The binder covers a sheet face of a YjgF-like protein, a surface with hydrophobic patches on either side of a polar, partly charged centre. All structures and binding changes described here are computed predictions, unconfirmed by measurement.

Target sequence: MSLSFVSTPDAPAAVGPYNQAVKVGNLLFASGSLGIDPATGKLVDGGLEAQTKQALRNLKTIIEAGGATIDKVVKTTVFLADMNDFATMNAIYSEFFGGHKPARSAVQVARLPLDGRFEIECIVSLA

Starting design, a 65-residue minibinder: MEIEILKEYEHTFEIDGGILEYKEYFVEINGDYYRIVLAKYEDEDGEIYEAVFIRKLDKIYKFIH

In silico complex, binder last:
């Protein structure tokens, strides 16, 4: 069994003991993406809406660096800090995936890294 | 050690002629919260790939789905 790792300067740098994504067989496992500006390493201004758009853009960048496309996402896990953000997040999420509807789990937690509002991770088919 | 499973999700996906078994657990262990993923993929040639991911979370308030 061989593992390969995804690393691209066009998505937020991994600042810890993890990789942006890992490839195993025909699958890509993307680490959680936050609404971090890759150039600054900080959360974007504009609250939940801006953070969701940036996090999804970061996720797409990682997926493409791994050699796949967002229409190959099979499962997402979404984390929210505030349930009042769900409708706004869900609209942006739906537009991002278009007609593609991966399986999804979603959970509200007390706090996300950097006090972010939204985080998403996923599993992607490479074939 | 006190382990409580707060929520579990199980999915089976057919991917590229193979089968992915994906189990996602949200658990509390001694007052700390974790997400544990067990993934097993058998491709169309019968090759098996397995992965385990564990991530510590801050307190879980609600499961949305």
């Amino acid at each position: 069994m061989s593992l390969s790792f995804v690393s691209t300067p066009d998505a937020p740098a991994a600042v810890g003991p993890y990789n942006q994504a890992v490839k195993v067989g025909n699958l890509l496992f993307a680490s959680g993406s936050l609404g971090i500006d890759p150039a600054t390493g900080k959360l974007v201004d504009g609250g939940l809406e801006a953070q969701t758009k940036q996090a999804l853009r970061n996720l797409k960048t990682i997926i493409e660096a791994g050699g796949a496309t967002i229409d190959k996402v099979v499962k997402t896990t979404v984390f929210l800090a505030d349930m009042n953000d769900f409708a706004t997040m869900n609209a942006i999420y739906s537009e991002f995936f278009g007609g593609h509807k991966p399986a999804r789990s979603a959970v509200q937690v007390a706090r996300l890294p950097l006090d972010g509002r939204f985080e998403i991770e996923c599993i992607v088919s490479l074939a | 050690m006190e382990i409580e499973i707060l929520k579990e999700y199980e999915h089976t996906f057919e991917i590229d002629g193979g089968i992915l078994e994906y189990k996602e657990y949200f658990v509390e262990i001694n007052g700390d919260y974790y997400r544990i993923v067990l993934a097993k993929y058998e491709d169309e040639d019968g090759e098996i790939y397995e992965a385990v991911f564990i991530r510590k979370l801050d307190k879980i308030y609600k499961f949305i789905h």

One target patch, around V24, L27 and F29, meets binder L20, A39, Y41, Y49 and F53. In the centre, target K75, E121 and E119 form salt bridges with binder E24, R35 and R55, respectively. On the other side, target F79 meets binder L57, while target V107 is covered by binder F26, I60 and F63. The binder's fifth strand and the loop before it also pair with the target's backbone at A106, Q108 and A110.

Each mutant is built on and compared with the baseline, the best design so far.

## Mutant 1: I60L

If I60L is made, predicted binding is severely compromised. Binder I60 sits in the loop before the fifth strand and rests against target V107; with leucine, no reliable bound arrangement emerges. The two side chains match in size and hydrophobicity, which suggests that the position of the branch matters here.

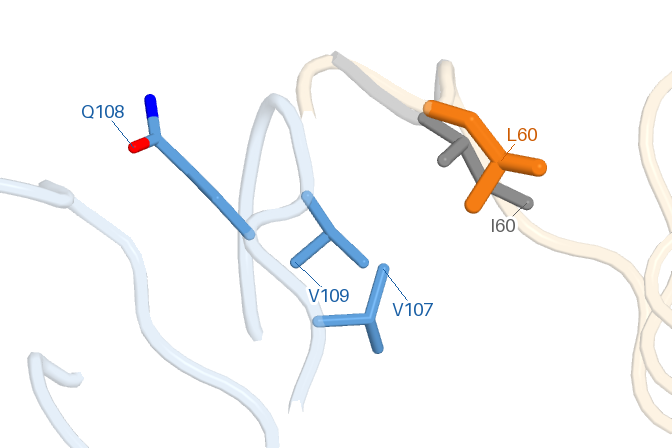
Binder change I60L, with the old side chain in gray, the new one in orange and target V107, Q108 and V109 in blue. Each close-up shows one of several predicted models, with close polar atoms joined by dashes; the discussion ignores those that don't recur across predictions.

## Mutant 2: L57A

The predicted effect of L57A on binding is strongly detrimental. Binder L57, in the same loop, lies against target F79, and the alanine version cannot be placed on the target with confidence. A methyl group is probably too short to cover that aromatic ring. The starting design remains the baseline.

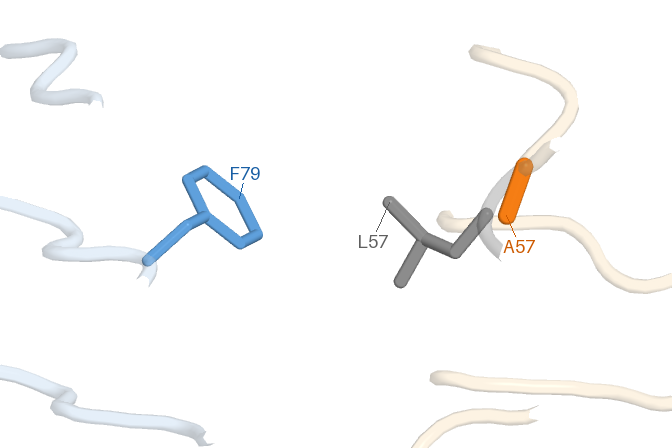
Binder change L57A beside target F79.

## Mutant 3: Y9F, D16E

In predicted binding, Y9F and D16E together make the binder superior to the baseline. On the first strand, binder Y9 touches target S105, whereas F9 lies against target K75 and A103. Losing the hydroxyl may let the ring settle on the alanine and the lysine's hydrocarbon stem. Loop residue 16 touches target A127 either way. Binder F13 loses its contact with target K75, and binder H65 its hydrogen bond to target R104. Neither change is isolated, and both are carried forward.

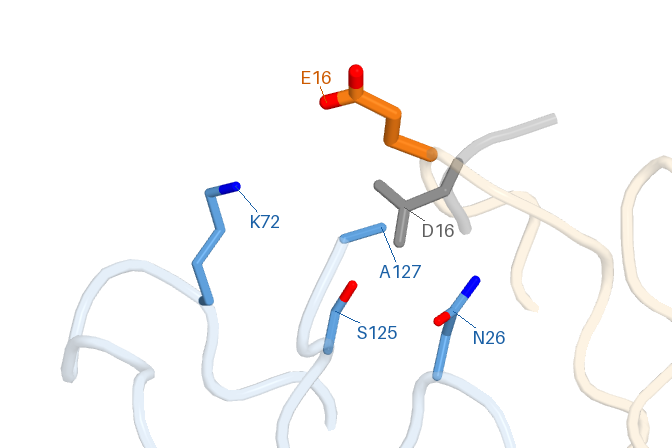
Binder change D16E with target N26, K72, S125 and A127.

## Mutant 4: F13M, Y41W, F53L, F63M

When introduced together, F13M, Y41W, F53L and F63M are predicted to impair binding. On the third strand, W41 extends to target V24 and F29. The other strand positions keep their target partners: V74 and A103 for M13, F29 for L53, and V107 for M63. However, binder F9 loses target A103 and binder A39 loses target F29. Replacing three flat rings may loosen the fit even where contacts survive, but no single change can be blamed.

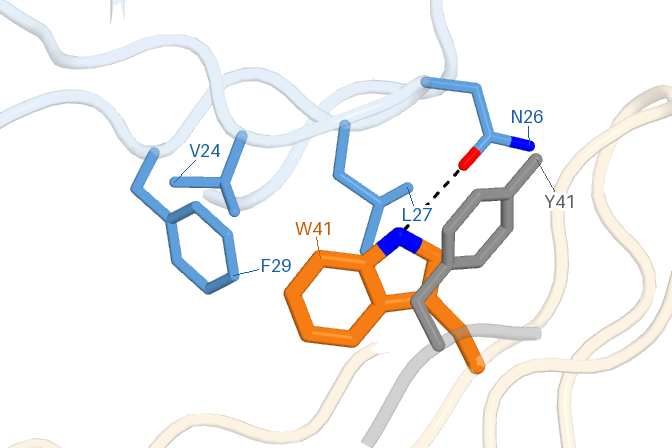
Binder change Y41W with target V24, N26, L27 and F29.

## Mutant 5: F9V, Y49E, D58N, K62Y

With F9V, Y49E, D58N and K62Y, binding is expected to be greatly compromised. V9 only grazes target S105, giving up K75 and A103. On the fourth strand, E49 hydrogen-bonds to the backbone of target G25 but no longer covers V24, and binder Y41 stops resting on target N26 and L27. N58 adds a hydrogen bond to the backbone of target R111, and Y62 leans on target Q108. These gains apparently cannot repay the lost aromatic packing.

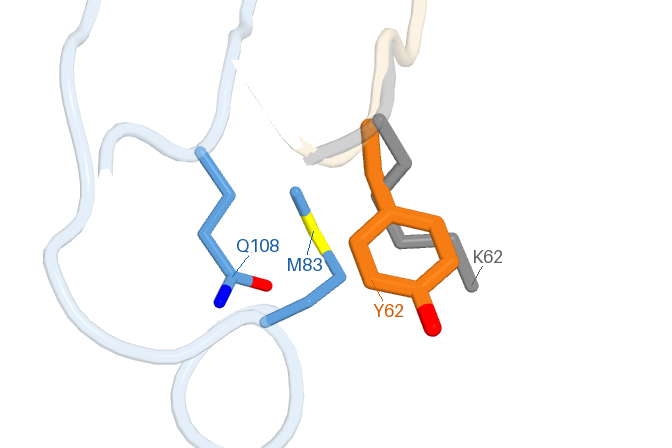
Binder change K62Y beside target M83 and Q108.

## Mutant 6: E16D, R35S

The computed effect of E16D with R35S is detrimental. From the third strand, binder R35 forms a salt bridge with target E121, hydrogen-bonds to T77 and lies against F79; serine makes no lasting contact. Binder E24 also ends up near the like charge of target E121. D16 keeps target A127 and adds a hydrogen bond to S125. Losing a positive charge among acidic groups is a plausible cause, though the two changes are not separated.

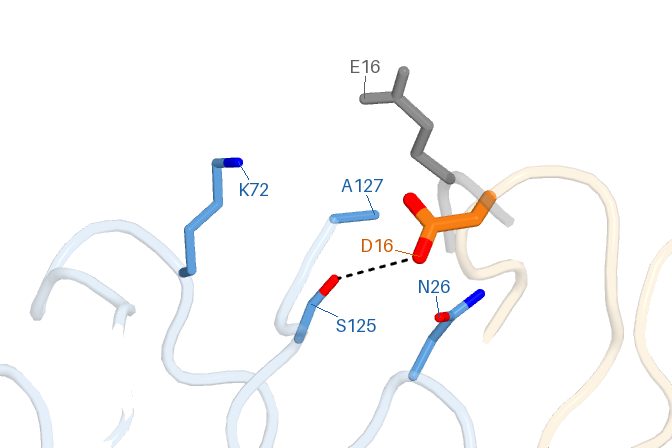
Binder change E16D with target N26, K72, S125 and A127.

## Mutant 7: E2K, I15L, G17E, K62E

E2K, I15L, G17E and K62E leave predicted binding about on par with the baseline. Binder position 2 stays off the target. On the first strand, L15 settles against target V74, and in the following loop E17 takes over the contact with target A127 from binder E16. On the fifth strand, E62 keeps both the contact with target M83 and the backbone hydrogen bond to Q108, neither of which needs a particular charge. None of these changes is kept.

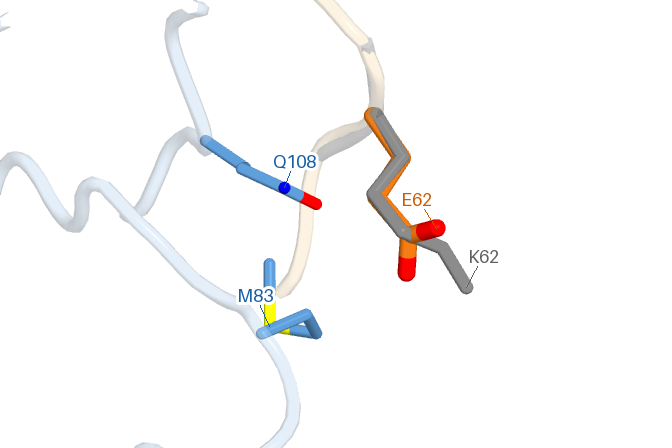
Binder change K62E beside target M83 and Q108.

## Mutant 8: F13L

On its own, F13L sharply impairs modelled binding. Binder F13, on the first strand, covers target V74 and A103, and the leucine version yields no dependable complex. Methionine holds those contacts in mutant 4, so the site may need a reach that the shorter, branched leucine lacks.

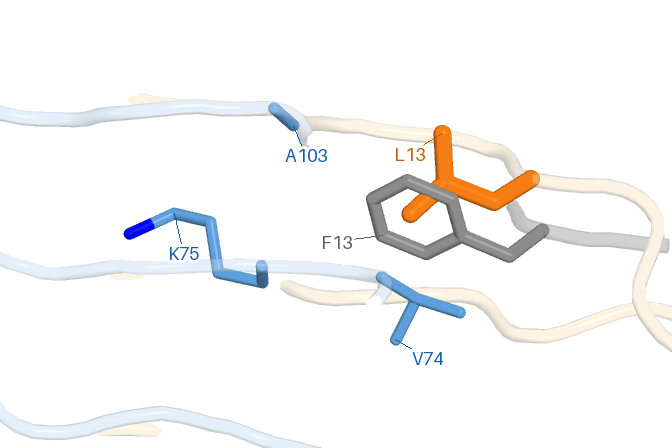
Binder change F13L with target V74, K75 and A103.

## Mutant 9: E16R, G17L, L20A, I64A

If E16R, G17L, L20A and I64A are made, binding is predicted to suffer. Loop residues R16 and L17 both touch target A127. On the second strand, A20 loses leucine's contact with target L27. On the fifth, A64 still meets target M83 and F86 and keeps its backbone hydrogen bond to A106, but no longer packs against that residue. Binder F9 also shifts from target K75 and A103 to S105. Thinner hydrophobic coverage at both ends is a likely explanation.

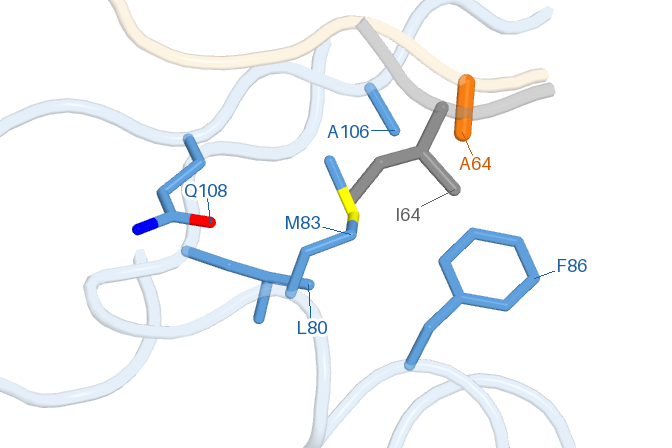
Binder change I64A with target L80, M83, F86, A106 and Q108.

## Mutant 10: A39L, K59L

The effect of A39L with K59L is computed to be highly detrimental. Binder position 39, on the third strand, still touches target F29, and loop position 59 keeps its backbone hydrogen bond to target A110. Binder L57 even gains target V109. The contacts do not explain this result.

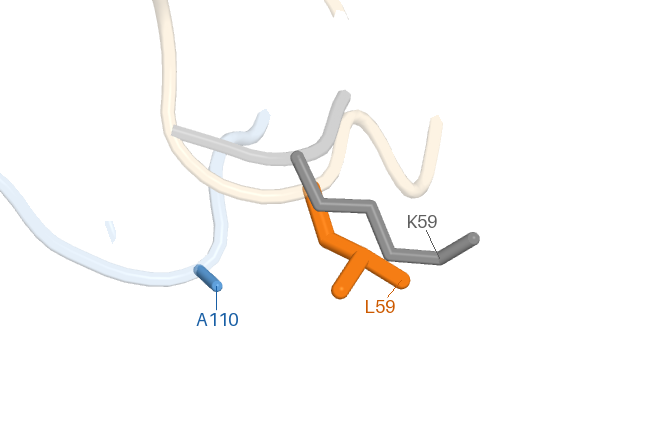
Binder change K59L beside target A110.

## Mutant 11: F13H, L20G, R35V, D58E

F13H, L20G, R35V and D58E make the binder far inferior to the baseline in predicted binding. The mutant has no trustworthy placement, so only the old contacts can be read: binder F13 on target V74 and A103, L20 on target L27, R35 on target T77, F79 and E121, and D58 on target R111. Disturbing hydrophobic packing and a central salt bridge at once may be too much, and glycine could also weaken the second strand.

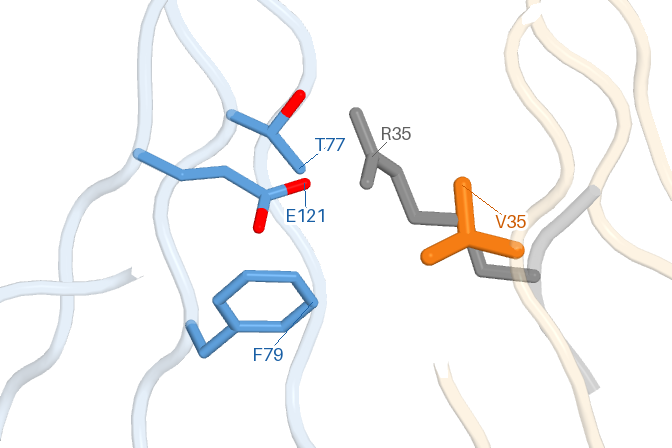
Binder change R35V with target T77, F79 and E121.

## Mutant 12: F26A, Y41F, Y49F, K62R

Introducing F26A, Y41F, Y49F and K62R severely impairs predicted binding. How this mutant sits on the target is uncertain. In the baseline, second-strand F26 covers target V107, Y41 hydrogen-bonds to target N26, Y49 lies on target V24 and G25, and K62 touches target M83. F26A is the most drastic change chemically and a natural suspect, but the other three may contribute.

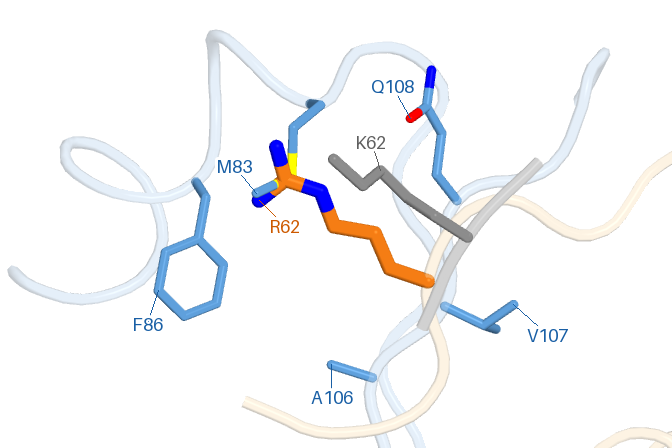
Binder change K62R, with the mutant laid onto the earlier design's pose, near target M83, F86, A106, V107 and Q108.

## Mutant 13: F13L, I60V

With F13L and I60V, binding is expected to be badly compromised. The original side chains cover target V74 and A103, and target V107, respectively; the mutant finds no convincing bound position. Since F13L alone does comparable damage in mutant 8, this says little about valine at binder position 60.

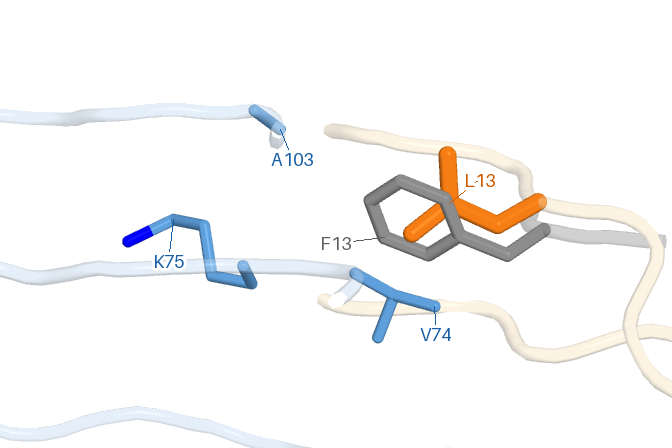
Binder change F13L near target V74, K75 and A103.

## Mutant 14: A51L

The predicted effect of A51L on binding is favorable. Binder A51, on the fourth strand, makes no steady contact, whereas leucine reaches target V24 and F29. It probably fills unused space over this hydrophobic patch. Contacts also appear between binder Y41 and target G25, binder L57 and target V109, and binder D58 and target A110, suggesting closer seating overall. A51L joins Y9F and D16E in the baseline.

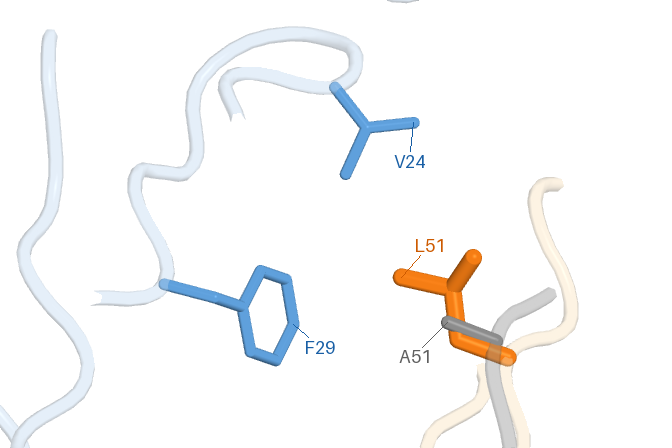
Binder change A51L beside target V24 and F29.

## Mutant 15: D58E, F63V

In modelled binding, D58E and F63V make the binder inferior to the new baseline. In the loop, E58 retains target A110 and R111. On the fifth strand, V63 still touches target V107, but binder I60 no longer does, while binder K7 picks up target S105. The smaller side chain at position 63 may loosen the cluster around target V107, although D58E cannot be excluded.

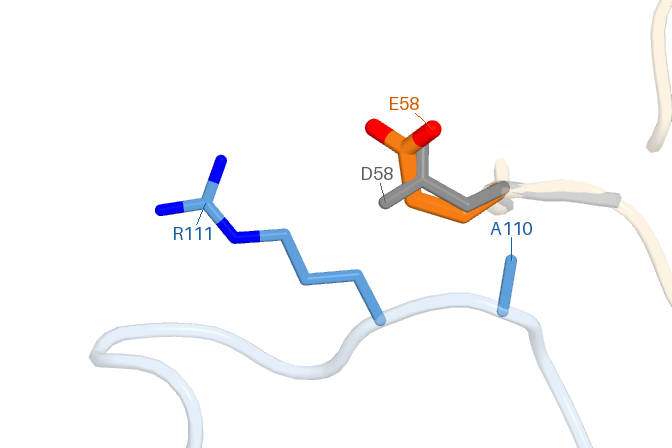
Binder change D58E beside target A110 and R111.

## Mutant 16: K62E

Introduced alone, K62E is predicted to impair binding. E62 keeps the contact with target M83 and the backbone hydrogen bond to Q108, so local contacts offer no explanation. Farther away, packing is lost between binder R35, A39 and L51 and target E121, F29 and V24, respectively, while binder I15 gains target S125. The same change is part of the neutral mutant 7, where its companions or the different baseline may mask a cost.

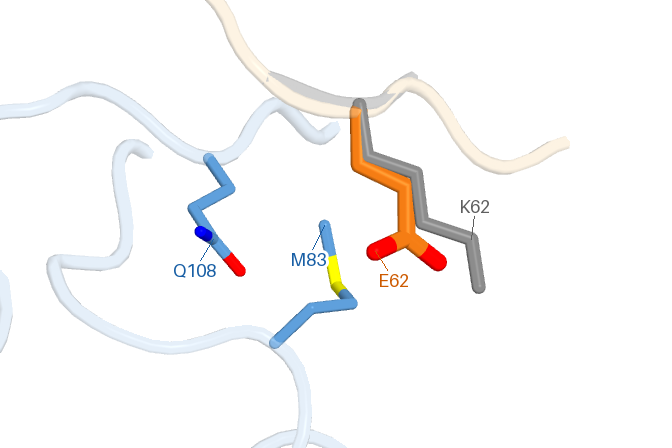
Binder change K62E near target M83 and Q108.

## Mutant 17: F9V, E16N, F26Y, L51A

If F9V, E16N, F26Y and L51A are made, computed binding falls steeply. V9 again leaves target K75 and A103, and A51 gives up target V24 and F29. N16 gains a hydrogen bond to target S125 but loses the salt bridge that E16 makes with target K72 in this baseline. Y26 stays on target V107. Undoing A51L probably accounts for part of the loss, and both mutants containing F9V fare very poorly.

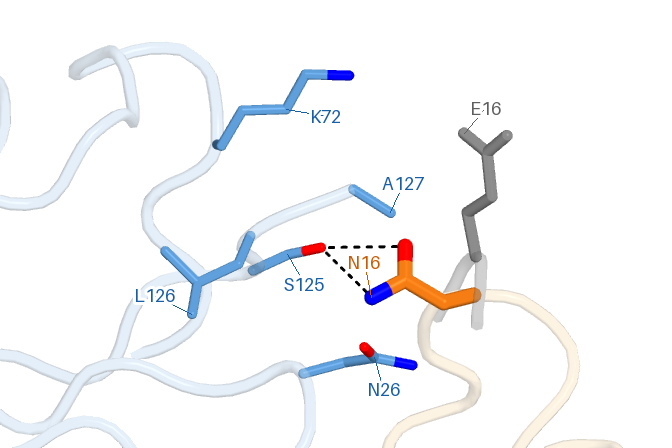
Binder change E16N with target N26, K72, S125, L126 and A127.

## Mutant 18: I15L, V37E, D58E, Y61E

The combined effect of I15L, V37E, D58E and Y61E on predicted binding is favorable. Binder position 15 moves from target L27 to V74, and position 58 keeps target R111 but loses A110. On the fifth strand, E61 gives up target V109, preserves the backbone pairing with Q108 and adds another hydrogen bond to it.

On the third strand, E37 replaces a valine with no steady target contact and sits near target E121, normally a repulsive arrangement. However, binder R55 now forms a salt bridge with target E121 and lies against F79, which may offset that cost. Binder R35 is no longer close to the like charge of target K75, though it packs less on T77. No change can be credited alone, and all four are kept.

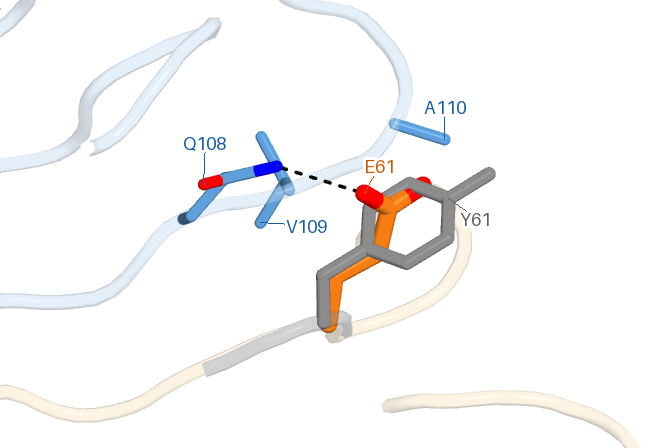
Binder change Y61E with target Q108, V109 and A110.

## The resulting design

Mutant 18 is the best design overall. It carries Y9F, I15L, D16E, V37E, A51L, D58E and Y61E, has a confidently modelled interface, and is predicted to bind far better than the starting design.

Final sequence: MEIEILKEFEHTFELEGGILEYKEYFVEINGDYYRIELAKYEDEDGEIYELVFIRKLEKIEKFIH

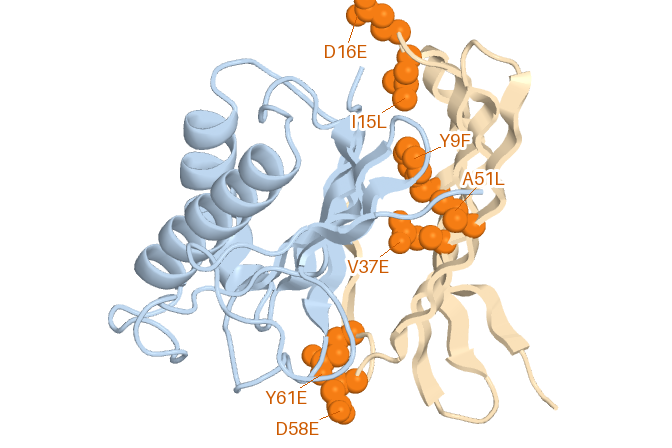
The whole final complex, with the target in pale blue, the binder in pale orange and the side chains that differ from the start as orange spheres.

## What this target wants

The predictions favor well-fitted hydrophobic coverage on both sides of the polar centre. Over target V24, L27 and F29, that means leucine at binder position 51, the one gain traced to a single change, alongside L20, Y41, Y49, F53 and a small A39. Near target V74, K75 and A103, they favor phenylalanine at binder positions 9 and 13. Around target F79 and V107, they favor binder L57 and I60, each tested alone, and less certainly F26 and F63. The fifth strand's backbone pairing persists in the best design, with binder K62 and I64 covering target M83.

In the centre, the favored design matches charges: binder E24 to target K75, and binder R35 and R55 to the acidic target pair E121 and E119. At the rim, binder E16 meets target K72 and binder E61 hydrogen-bonds to target Q108. Binder L15, E37, E58 and E61 are supported only as a set.

The predictions argue directly against F13L, L57A, I60L and K62E, and, from combined changes only, against shrinking binder positions 9, 20, 26, 35 or 63 and against pairing A39L with K59L. Swaps between hydrophobic side chains should not be assumed safe, since shape appears to matter at this surface as well as chemistry.